Mutations at the interface of a minibinder and a Streptomyces CdiA-CT protein

The target is a bacterial CdiA-CT RNase A domain-containing protein from Streptomyces, and the sequence may represent only one domain. Its site spans strands, helices and loops, mixing arginines and small polar residues with nonpolar patches.

Target sequence: MVGSHVVDKHVGKTDEQLEQQLRDRQIVRPNGIRPEAISSFENLADAQRYTQAALDEPSNQRKIGNWLAGNPGPNSSRSLLLTTNDTVGRSWDRGDTAARDVTKVWVVLRPNPGSTPPFVVLTSLPTDKTQHPLRTL

Starting binder, 75 residues: SAEERMRRYEEFNQKLIERLVAMLRAGKKLSKKEREELFEEFRREARANGRTVNREQFRSILDHAVYEAYFADDD

Predicted structure:
């Protein structure tokens, strides 16, 4: 389900660890300093449960099916958003003085032909972002 | 050859992603007109290399560019 990247970056981080990552990682871009936020699920069970919920959501299932039907190449990815009524994790945004509870999950998939399912989870993280990535273009 | 056409198609896709990433990192957005023009360019290039593509494949290119431009740094 979730791989080592999600576990290493987005699972079990304390608020202090989230803030420290923002201090340690400062990449200057024309549109600001990145990362803009660092977030974490409380534990691995939540990461797996909420990632699976994002995959299982009916509109996300349609997006996955449509994406895979196009036989995507190795440079392809598919982003998914799950909105929940729960606190799914915590996020510390750059410039904030504290972390806050967030209620959404953002998942990015890569193709993995020959496996079942024929994709892998590249990343999964708690977020407050409300727009599908395509709408930001 | 089919091998050469595949290579050209993949190279075009990579360069398109790089263009989109650079644009997004500069704070630019695509208008609806610009996005349609880019889809037509993508479709035309794919066709020139023996491939038929649809909007979902184009959307996947855009999603990848957005991930790299906005979210990979946060990830």
């Amino acid at each position: 389900m979730v791989g080592s990247h999600v576990v290493d970056k987005h699972v079990g981080k304390t608020d202090e660890q989230l803030e420290q990552q923002l201090r340690d990682r400062q990449i200057v871009r024309p549109n600001g300093i990145r990362p803009e936020a660092i977030s974490s699920f409380e534990n691995l069970a939540d990461a797996q449960r909420y990632t699976q919920a994002a995959l299982d959501e009916p509109s996300n299932q349609r997006k996955i099916g449509n994406w895979l039907a196009g036989n995507p190449g190795p440079n392809s990815s598919r982003s998914l958003l799950l909105t929940t009524n729960d606190t799914v994790g915590r996020s510390w945004d750059r410039g904030d003085t504290a972390a806050r509870d967030v209620t959404k999950v953002w998942v990015v998939l890569r193709p993995n032909p020959g496996s079942t399912p024929p994709f892998v989870v590249l990343t999964s993280l708690p977020t407050d972002k409300t727009q599908h990535p395509l709408r930001t273009l | 050859s089919a091998e050469e056409r595949m290579r050209r198609y993949e190279e075009f896709n990579q360069k398109l992603i790089e263009r989109l990433v650079a644009m997004l990192r500069a704070g630019k957005k695509l208008s609806k007109k610009e996005r349609e023009e880019l889809f037509e360019e993508f479709r035309r290039e794919a066709r020139a290399n023996g491939r038929t593509v649809n909007r979902e494949q184009f959307r996947s290119i855009l999603d990848h560019a957005v991930y790299e431009a906005y979210f990979a740094d946060d990830d």

All structures and changes in binding described here are computed, and none is measured. Each candidate carries mutations in the binder and is compared with the incumbent, the best design so far.

The first candidate changes Leu30 to Ile and Tyr70 to Trp. Leu30, in a loop, grazes target Leu137, and the backbone of Tyr70, in helix 3, hydrogen-bonds to target Arg34. The mutations leave the predicted hold about as it was, so the starting design stays. Trp70 keeps the bond and reaches target Pro133, while Ile30 makes no lasting contact. The extra ring surface seems to add little.

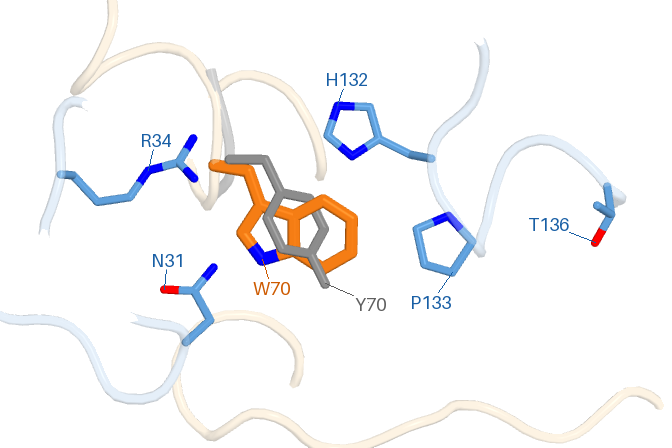
Tyr70 to Trp, with the old side chain in gray, the new in orange, and target residues including Arg34 and Pro133 in blue. The close-ups each come from a single predicted structure, whose polar contacts are dashed; the text counts only contacts that most of the models share.

The next changes Asn13 to Asp in helix 1 and Asp63 to Glu in helix 3. Asn13 has no stable partner, whereas Asp63 forms a salt bridge with target Arg78 and touches target Leu134. Benchmarked against the incumbent, this candidate ranks higher for predicted binding and replaces it. Asp13 skims target Asn75. Glu63 keeps the old contacts, lies along target Arg78 and hydrogen-bonds to the backbone of target Ser79. Its longer reach may help, although neither mutation is tested alone.

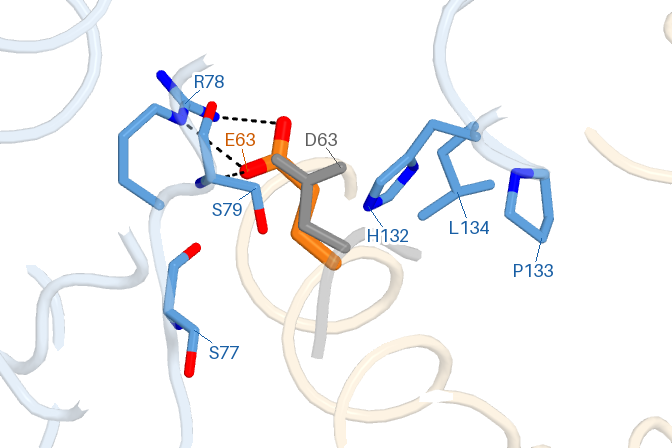
Asp63 to Glu, with target Arg78, Ser79 and Leu134.

Glu10 to Asp, Leu24 to Phe and Val53 to Thr follow. Only Glu10, in helix 1, has steady contacts, touching target Pro74 and bonding through its backbone to target Asn75. The modelled hold is stronger, and all three are carried forward. Asp10 keeps those contacts, the Phe24 backbone bonds to target Asn31, and Thr53 stays off the interface. Binder Asn54 and Gln57 gain bonds to the backbone of target Gly70, so the benefit may come from a shift in seating.

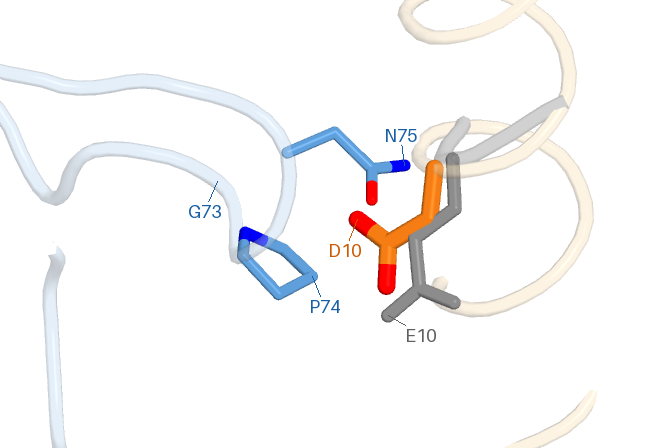
Glu10 to Asp, with target Gly73, Pro74 and Asn75.

The fourth candidate combines Arg25 to Glu, Ser60 to Asp and Asp74 to Asn. Arg25, in helix 1, sits against the like-charged target Arg29. In helix 3, Ser60 hydrogen-bonds to target Trp67, Ser76 and Ser77, while Asp74 meets target Pro35 and Glu36. If tested, this candidate is expected to come out far behind the incumbent. Glu25 and Asp60 gain salt bridges to target Arg29 and Arg78, but position 60 loses its bonds to target Trp67 and Ser77, and Asn74 loses one to the target Glu36 backbone. The new charge pairs apparently cannot offset a disrupted fit.

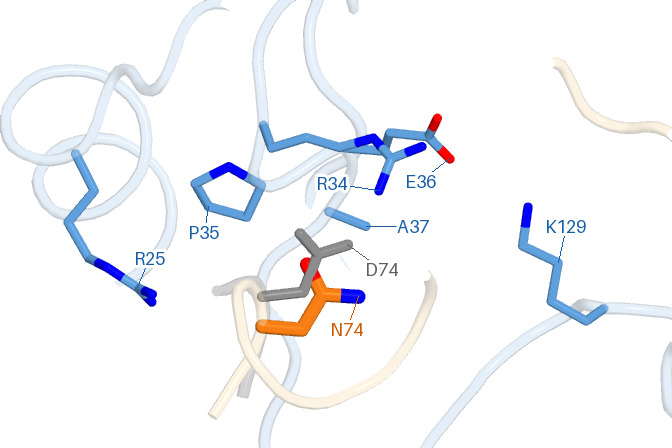
Asp74 to Asn, with target Arg34, Pro35 and Glu36.

Arg59 to Lys and Tyr70 to Asp both alter helix 3. Arg59 touches target Leu134 near target Arg78, and Tyr70 rests on target Asn31 and Arg34. The candidate is predicted to perform worse than the incumbent. Lys59 only brushes target Arg78, and Asp70 trades its packing for a salt bridge to target Arg34. Lost surface contact probably outweighs the added attraction.

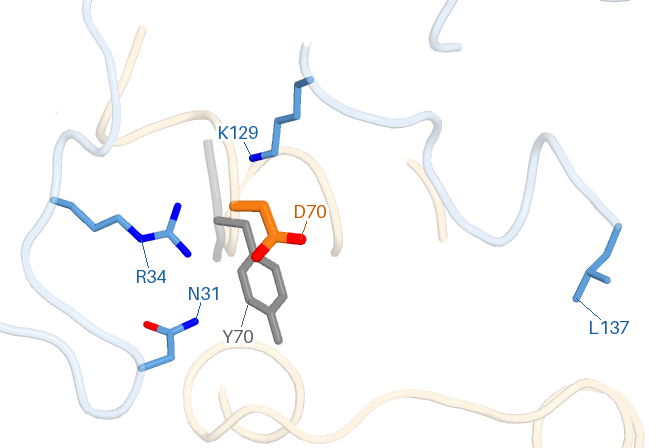
Tyr70 to Asp, with target Asn31 and Arg34.

Next come Lys29 to Gln and Glu56 to Arg. Lys29 is in a loop off the interface, while Glu56, in helix 3, touches target Asn66 and pairs with target Arg78. What they produce is essentially unaltered predicted binding, and neither is kept. Arg56 bonds to the backbone of target Asn66 and reaches target Gly70, which may compensate for the lost salt bridge.

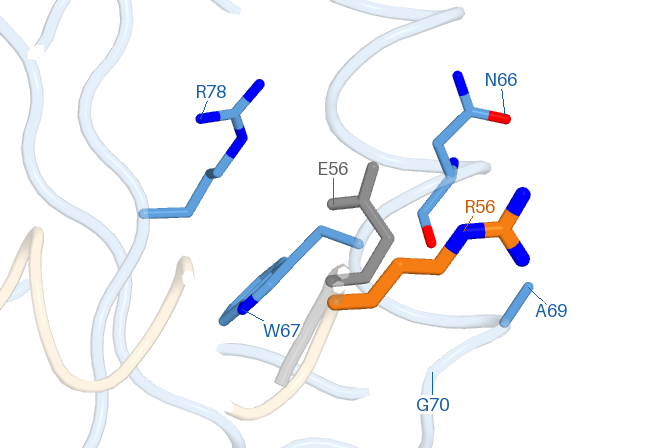
Glu56 to Arg, with target Asn66, Gly70 and Arg78.

The seventh candidate carries Phe24 to Leu, Ile61 to Leu and Phe71 to His. The Phe24 backbone bonds to target Asn31, Ile61 grazes target Ser76, and Phe71 lies against target Trp106 and Pro133. The computed hold is left much as it was, and the incumbent stays. Leu24 adds contact with target Leu137 and Leu61 with target Asn75 and Ser76, while His71 retains only target Trp106. These changes may cancel.

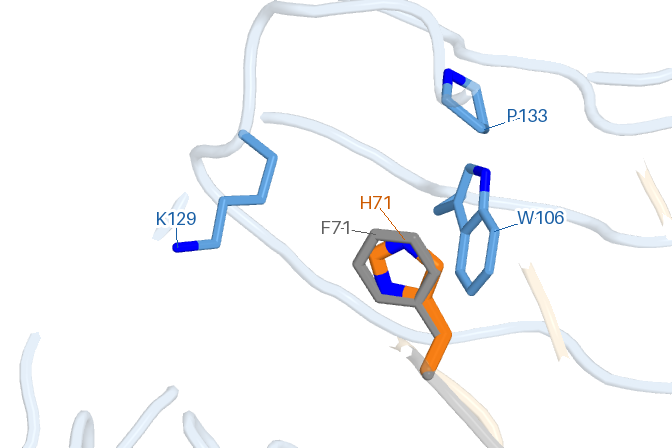
Phe71 to His, with target Trp106 and Pro133.

Tyr70 to Phe is paired with Asp74 to Phe. Tyr70 contacts target Asn31 and Arg34, and Asp74 bonds to the backbone of target Glu36. Set against the incumbent, the pair ranks lower for predicted binding. Phe74 spreads over target Arg25, Ile27, Arg34 and Pro35 but gives up the Glu36 bond, and Phe70 keeps only its packing against target Arg34. Nonpolar bulk seems a poor substitute for the polar contacts here.

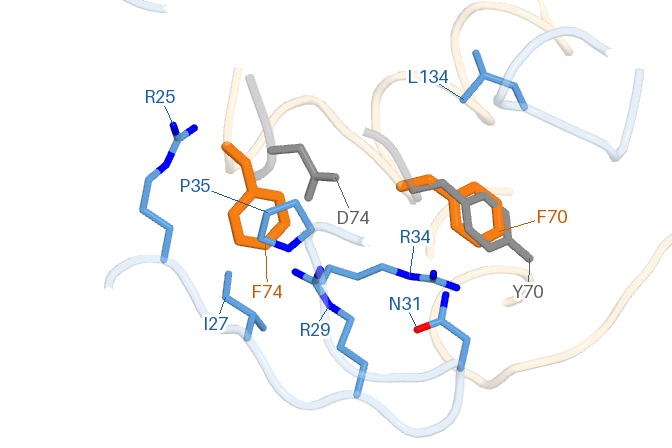
Asp74 to Phe and Tyr70 to Phe, with the old binder laid onto the new pose beside target Arg25, Ile27, Arg34 and Pro35.

The ninth candidate changes Glu3 to Ala and Glu56 to Asp. Glu3, in helix 1, has no lasting contact, and Glu56 engages target Asn66 and Arg78. The predicted hold is stronger, making this the incumbent. Asp56 keeps the same partners and Ala3 has none, so their own contacts do not explain the gain. It may be indirect, since binder His64 gains contacts with target Asn75 and Ser77.

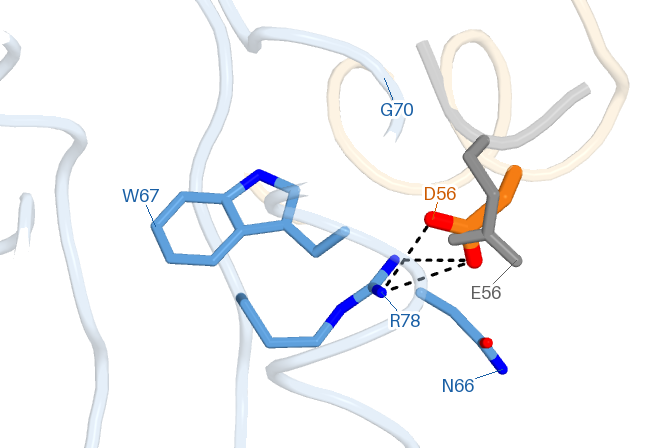
Glu56 to Asp, with target Asn66 and Arg78.

Gln14 to Lys and Phe71 to Tyr follow. Gln14, in helix 1, skims target Asn75, and Phe71 rests on target Trp106 and Pro133. In a test, this candidate is expected to finish about level with the incumbent, which stays. Both new residues keep the old contacts, suggesting that the added charge and hydroxyl find no useful partner.

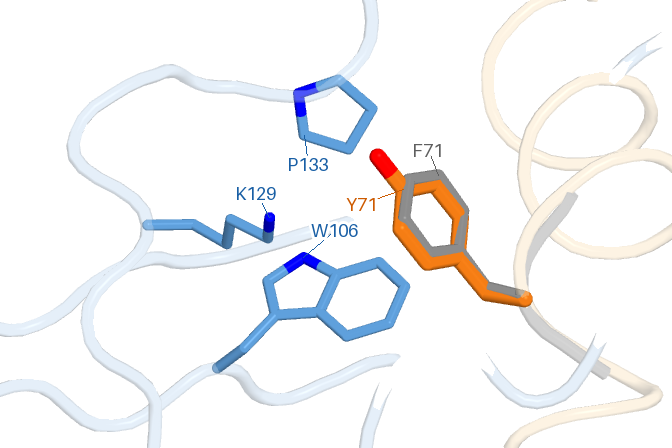
Phe71 to Tyr, with target Trp106, Lys129 and Pro133.

The next carries Phe24 to Leu and Glu63 to Asp. Phe24 now meets target Leu137 as well as target Asn31, and Glu63 engages target Arg78, Ser79 and Leu134. Against the target, it performs far worse in the prediction. Leu24 preserves its position's contacts. Asp63 keeps the salt bridge and hydrogen bond but lies against target Ser79 instead of target Arg78 and Leu134, which suggests that the acid's length matters.

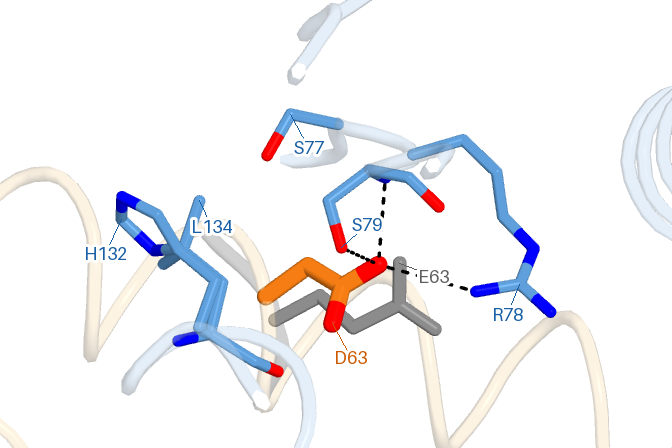
Glu63 to Asp, with target Arg78, Ser79 and Leu134.

The twelfth candidate combines Met6 to Arg, Gln14 to Lys and Phe71 to Tyr. Met6 has no stable partner, Gln14 brushes target Asn75, and Phe71 contacts target Trp106 and Pro133. The result is roughly unaltered modelled binding, and none is kept. Arg6 and Lys14 make only glancing contacts, probably too slight to matter, and Tyr71 stays on target Trp106 while exchanging target Pro133 for target Lys129.

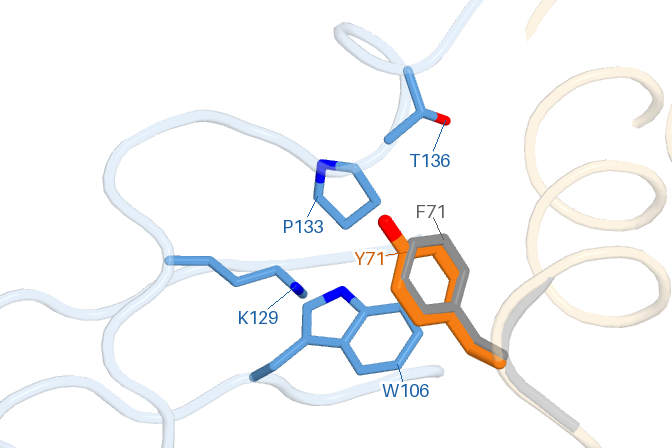
Phe71 to Tyr, with target Trp106, Lys129, Pro133 and Thr136.

Gln14 to Lys is then joined by Glu63 to Asp. Gln14 lies at the edge of target Asn75, and Glu63 spans target Arg78, Ser79 and Leu134. The mutations leave the predicted hold looser. Asp63 again keeps its polar bonds but loses the packing against target Arg78 and Leu134. Because Lys14 appears in two neutral candidates, the shortened acid is the likelier cause.

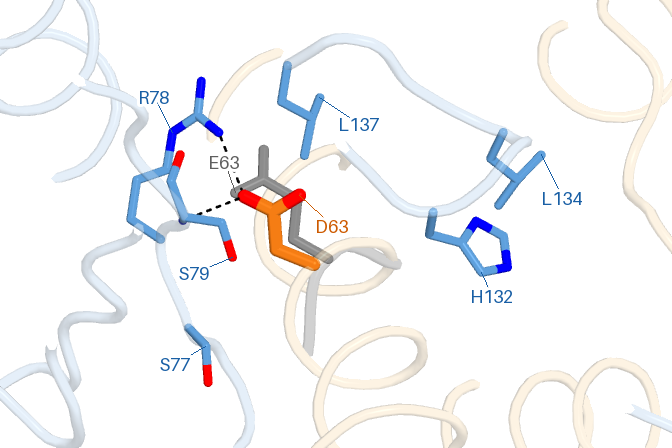
Glu63 to Asp, with target Ser77, Arg78, Ser79 and Leu134.

Asp13 to Arg comes with Leu62 to Met. Asp13 touches target Asn75, and Leu62, in helix 3, sits against target Leu134 and Leu137. Compared with the incumbent, this candidate ranks lower for computed binding. Arg13 only skims the target loop from Gly73 to Asn75, binder Asp10 loses its contacts there, and Met62 has no steady partner. Either the loosened loop or the lost leucine packing could be responsible.

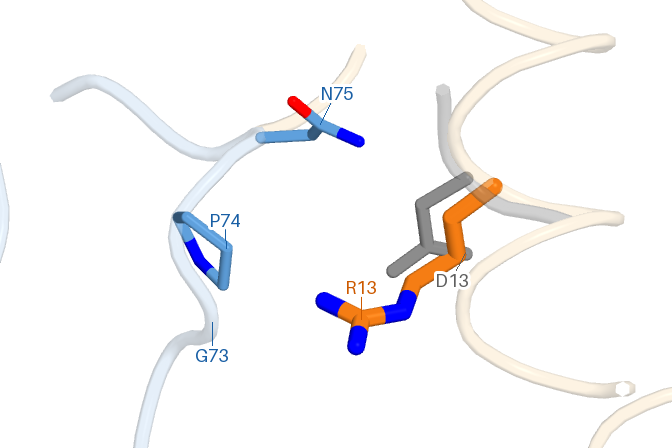
Asp13 to Arg, with target Gly73, Pro74 and Asn75.

The fifteenth candidate carries Phe24 to Glu, Ser60 to His and Asp74 to Met. Phe24 meets target Asn31 and Leu137, Ser60 bonds backbone to backbone with target Ser77, and Asp74 meets target Pro35 and Glu36. The predicted hold is far weaker. No reliable bound arrangement emerges, so new contacts cannot be assigned. Histidine may crowd the close backbone approach, but any of the three could contribute.

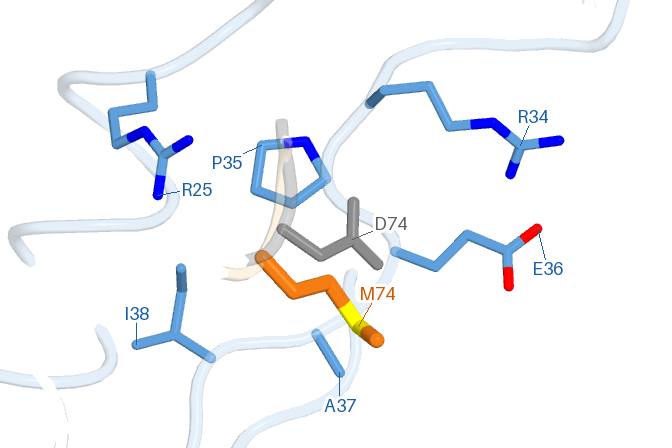
Asp74 to Met, with target Arg34, Pro35 and Glu36.

Phe24 to His is paired with Ala72 to Leu. Phe24 rests on target Leu137, and Ala72, in helix 3, grazes target Arg25. If tested, the pair is expected to fall behind the incumbent. His24 shifts to target Leu134, and Leu72 gains nothing. Binder His64 loses contacts with target Ser77 and Arg110, and binder Tyr67 with target Trp106, suggesting that helix 3 seats less well.

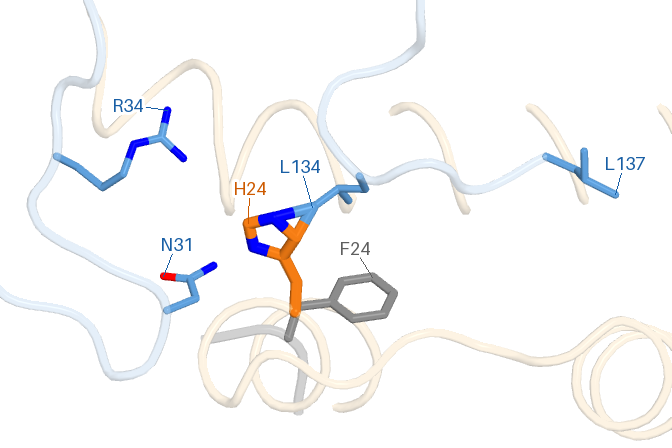
Phe24 to His, with target Asn31, Leu134 and Leu137.

Another candidate changes Arg35 to Lys and His64 to Asn. Arg35, in helix 2, brushes target Leu134 and Leu137, while His64 lies along target Asn75 to Ser77 and bonds to target Arg110. It is predicted to perform on par with the incumbent and is not adopted. Asn64 loses target Arg110 but bonds to the backbone of target Asn75, and Lys35 bonds to that of target Leu137, plausibly an even exchange.

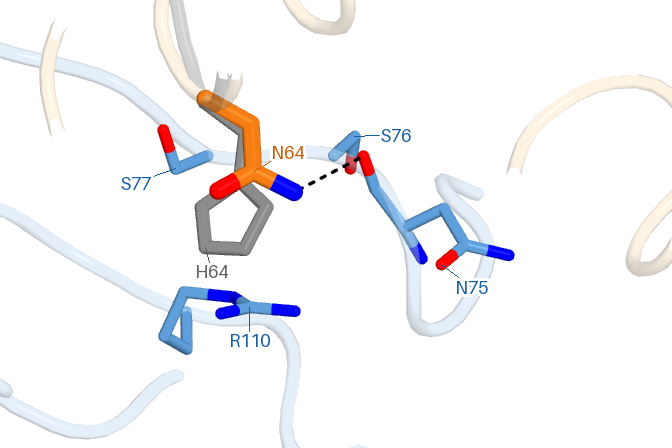
His64 to Asn, with target Asn75, Ser76, Ser77 and Arg110.

The best design overall is the ninth candidate, predicted to bind far better than the start. It carries Glu3 to Ala, Glu10 to Asp, Asn13 to Asp, Leu24 to Phe, Val53 to Thr, Glu56 to Asp and Asp63 to Glu.

Final binder: SAAERMRRYDEFDQKLIERLVAMFRAGKKLSKKEREELFEEFRREARANGRTTNRDQFRSILEHAVYEAYFADDD

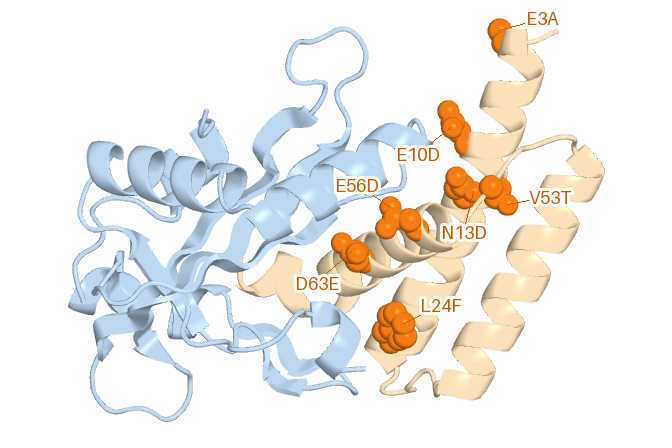
The final complex, with the target in pale blue, the binder in pale orange and side chains that differ from the start as orange spheres.

The predictions favor an interface carried by binder helix 3. The clearest preference is glutamate at 63, long enough to pair with target Arg78 while lying against target Leu134. The favored design also has a small serine at 60 beside target Ser77, leucine at 62 against target Leu134 and Leu137, tyrosine at 70 on target Arg34, and aspartate at 74 bonding to the target backbone. Binder Val66, Tyr67, Asp73 and Asp75 make further contacts but are never varied. Aspartates at 10, 13 and 56 and a nonpolar residue at 24 accompany the gains, while positions 14, 56, 64 and 71 tolerate some change, with only aromatic rings tried at 71.

The predictions disfavor candidates that shorten Glu63, replace Ser60, Leu62 or Asp74, put a polar residue at 24, or trade packing at 70 for a salt bridge. Because every candidate carries several mutations, each of these preferences remains an inference.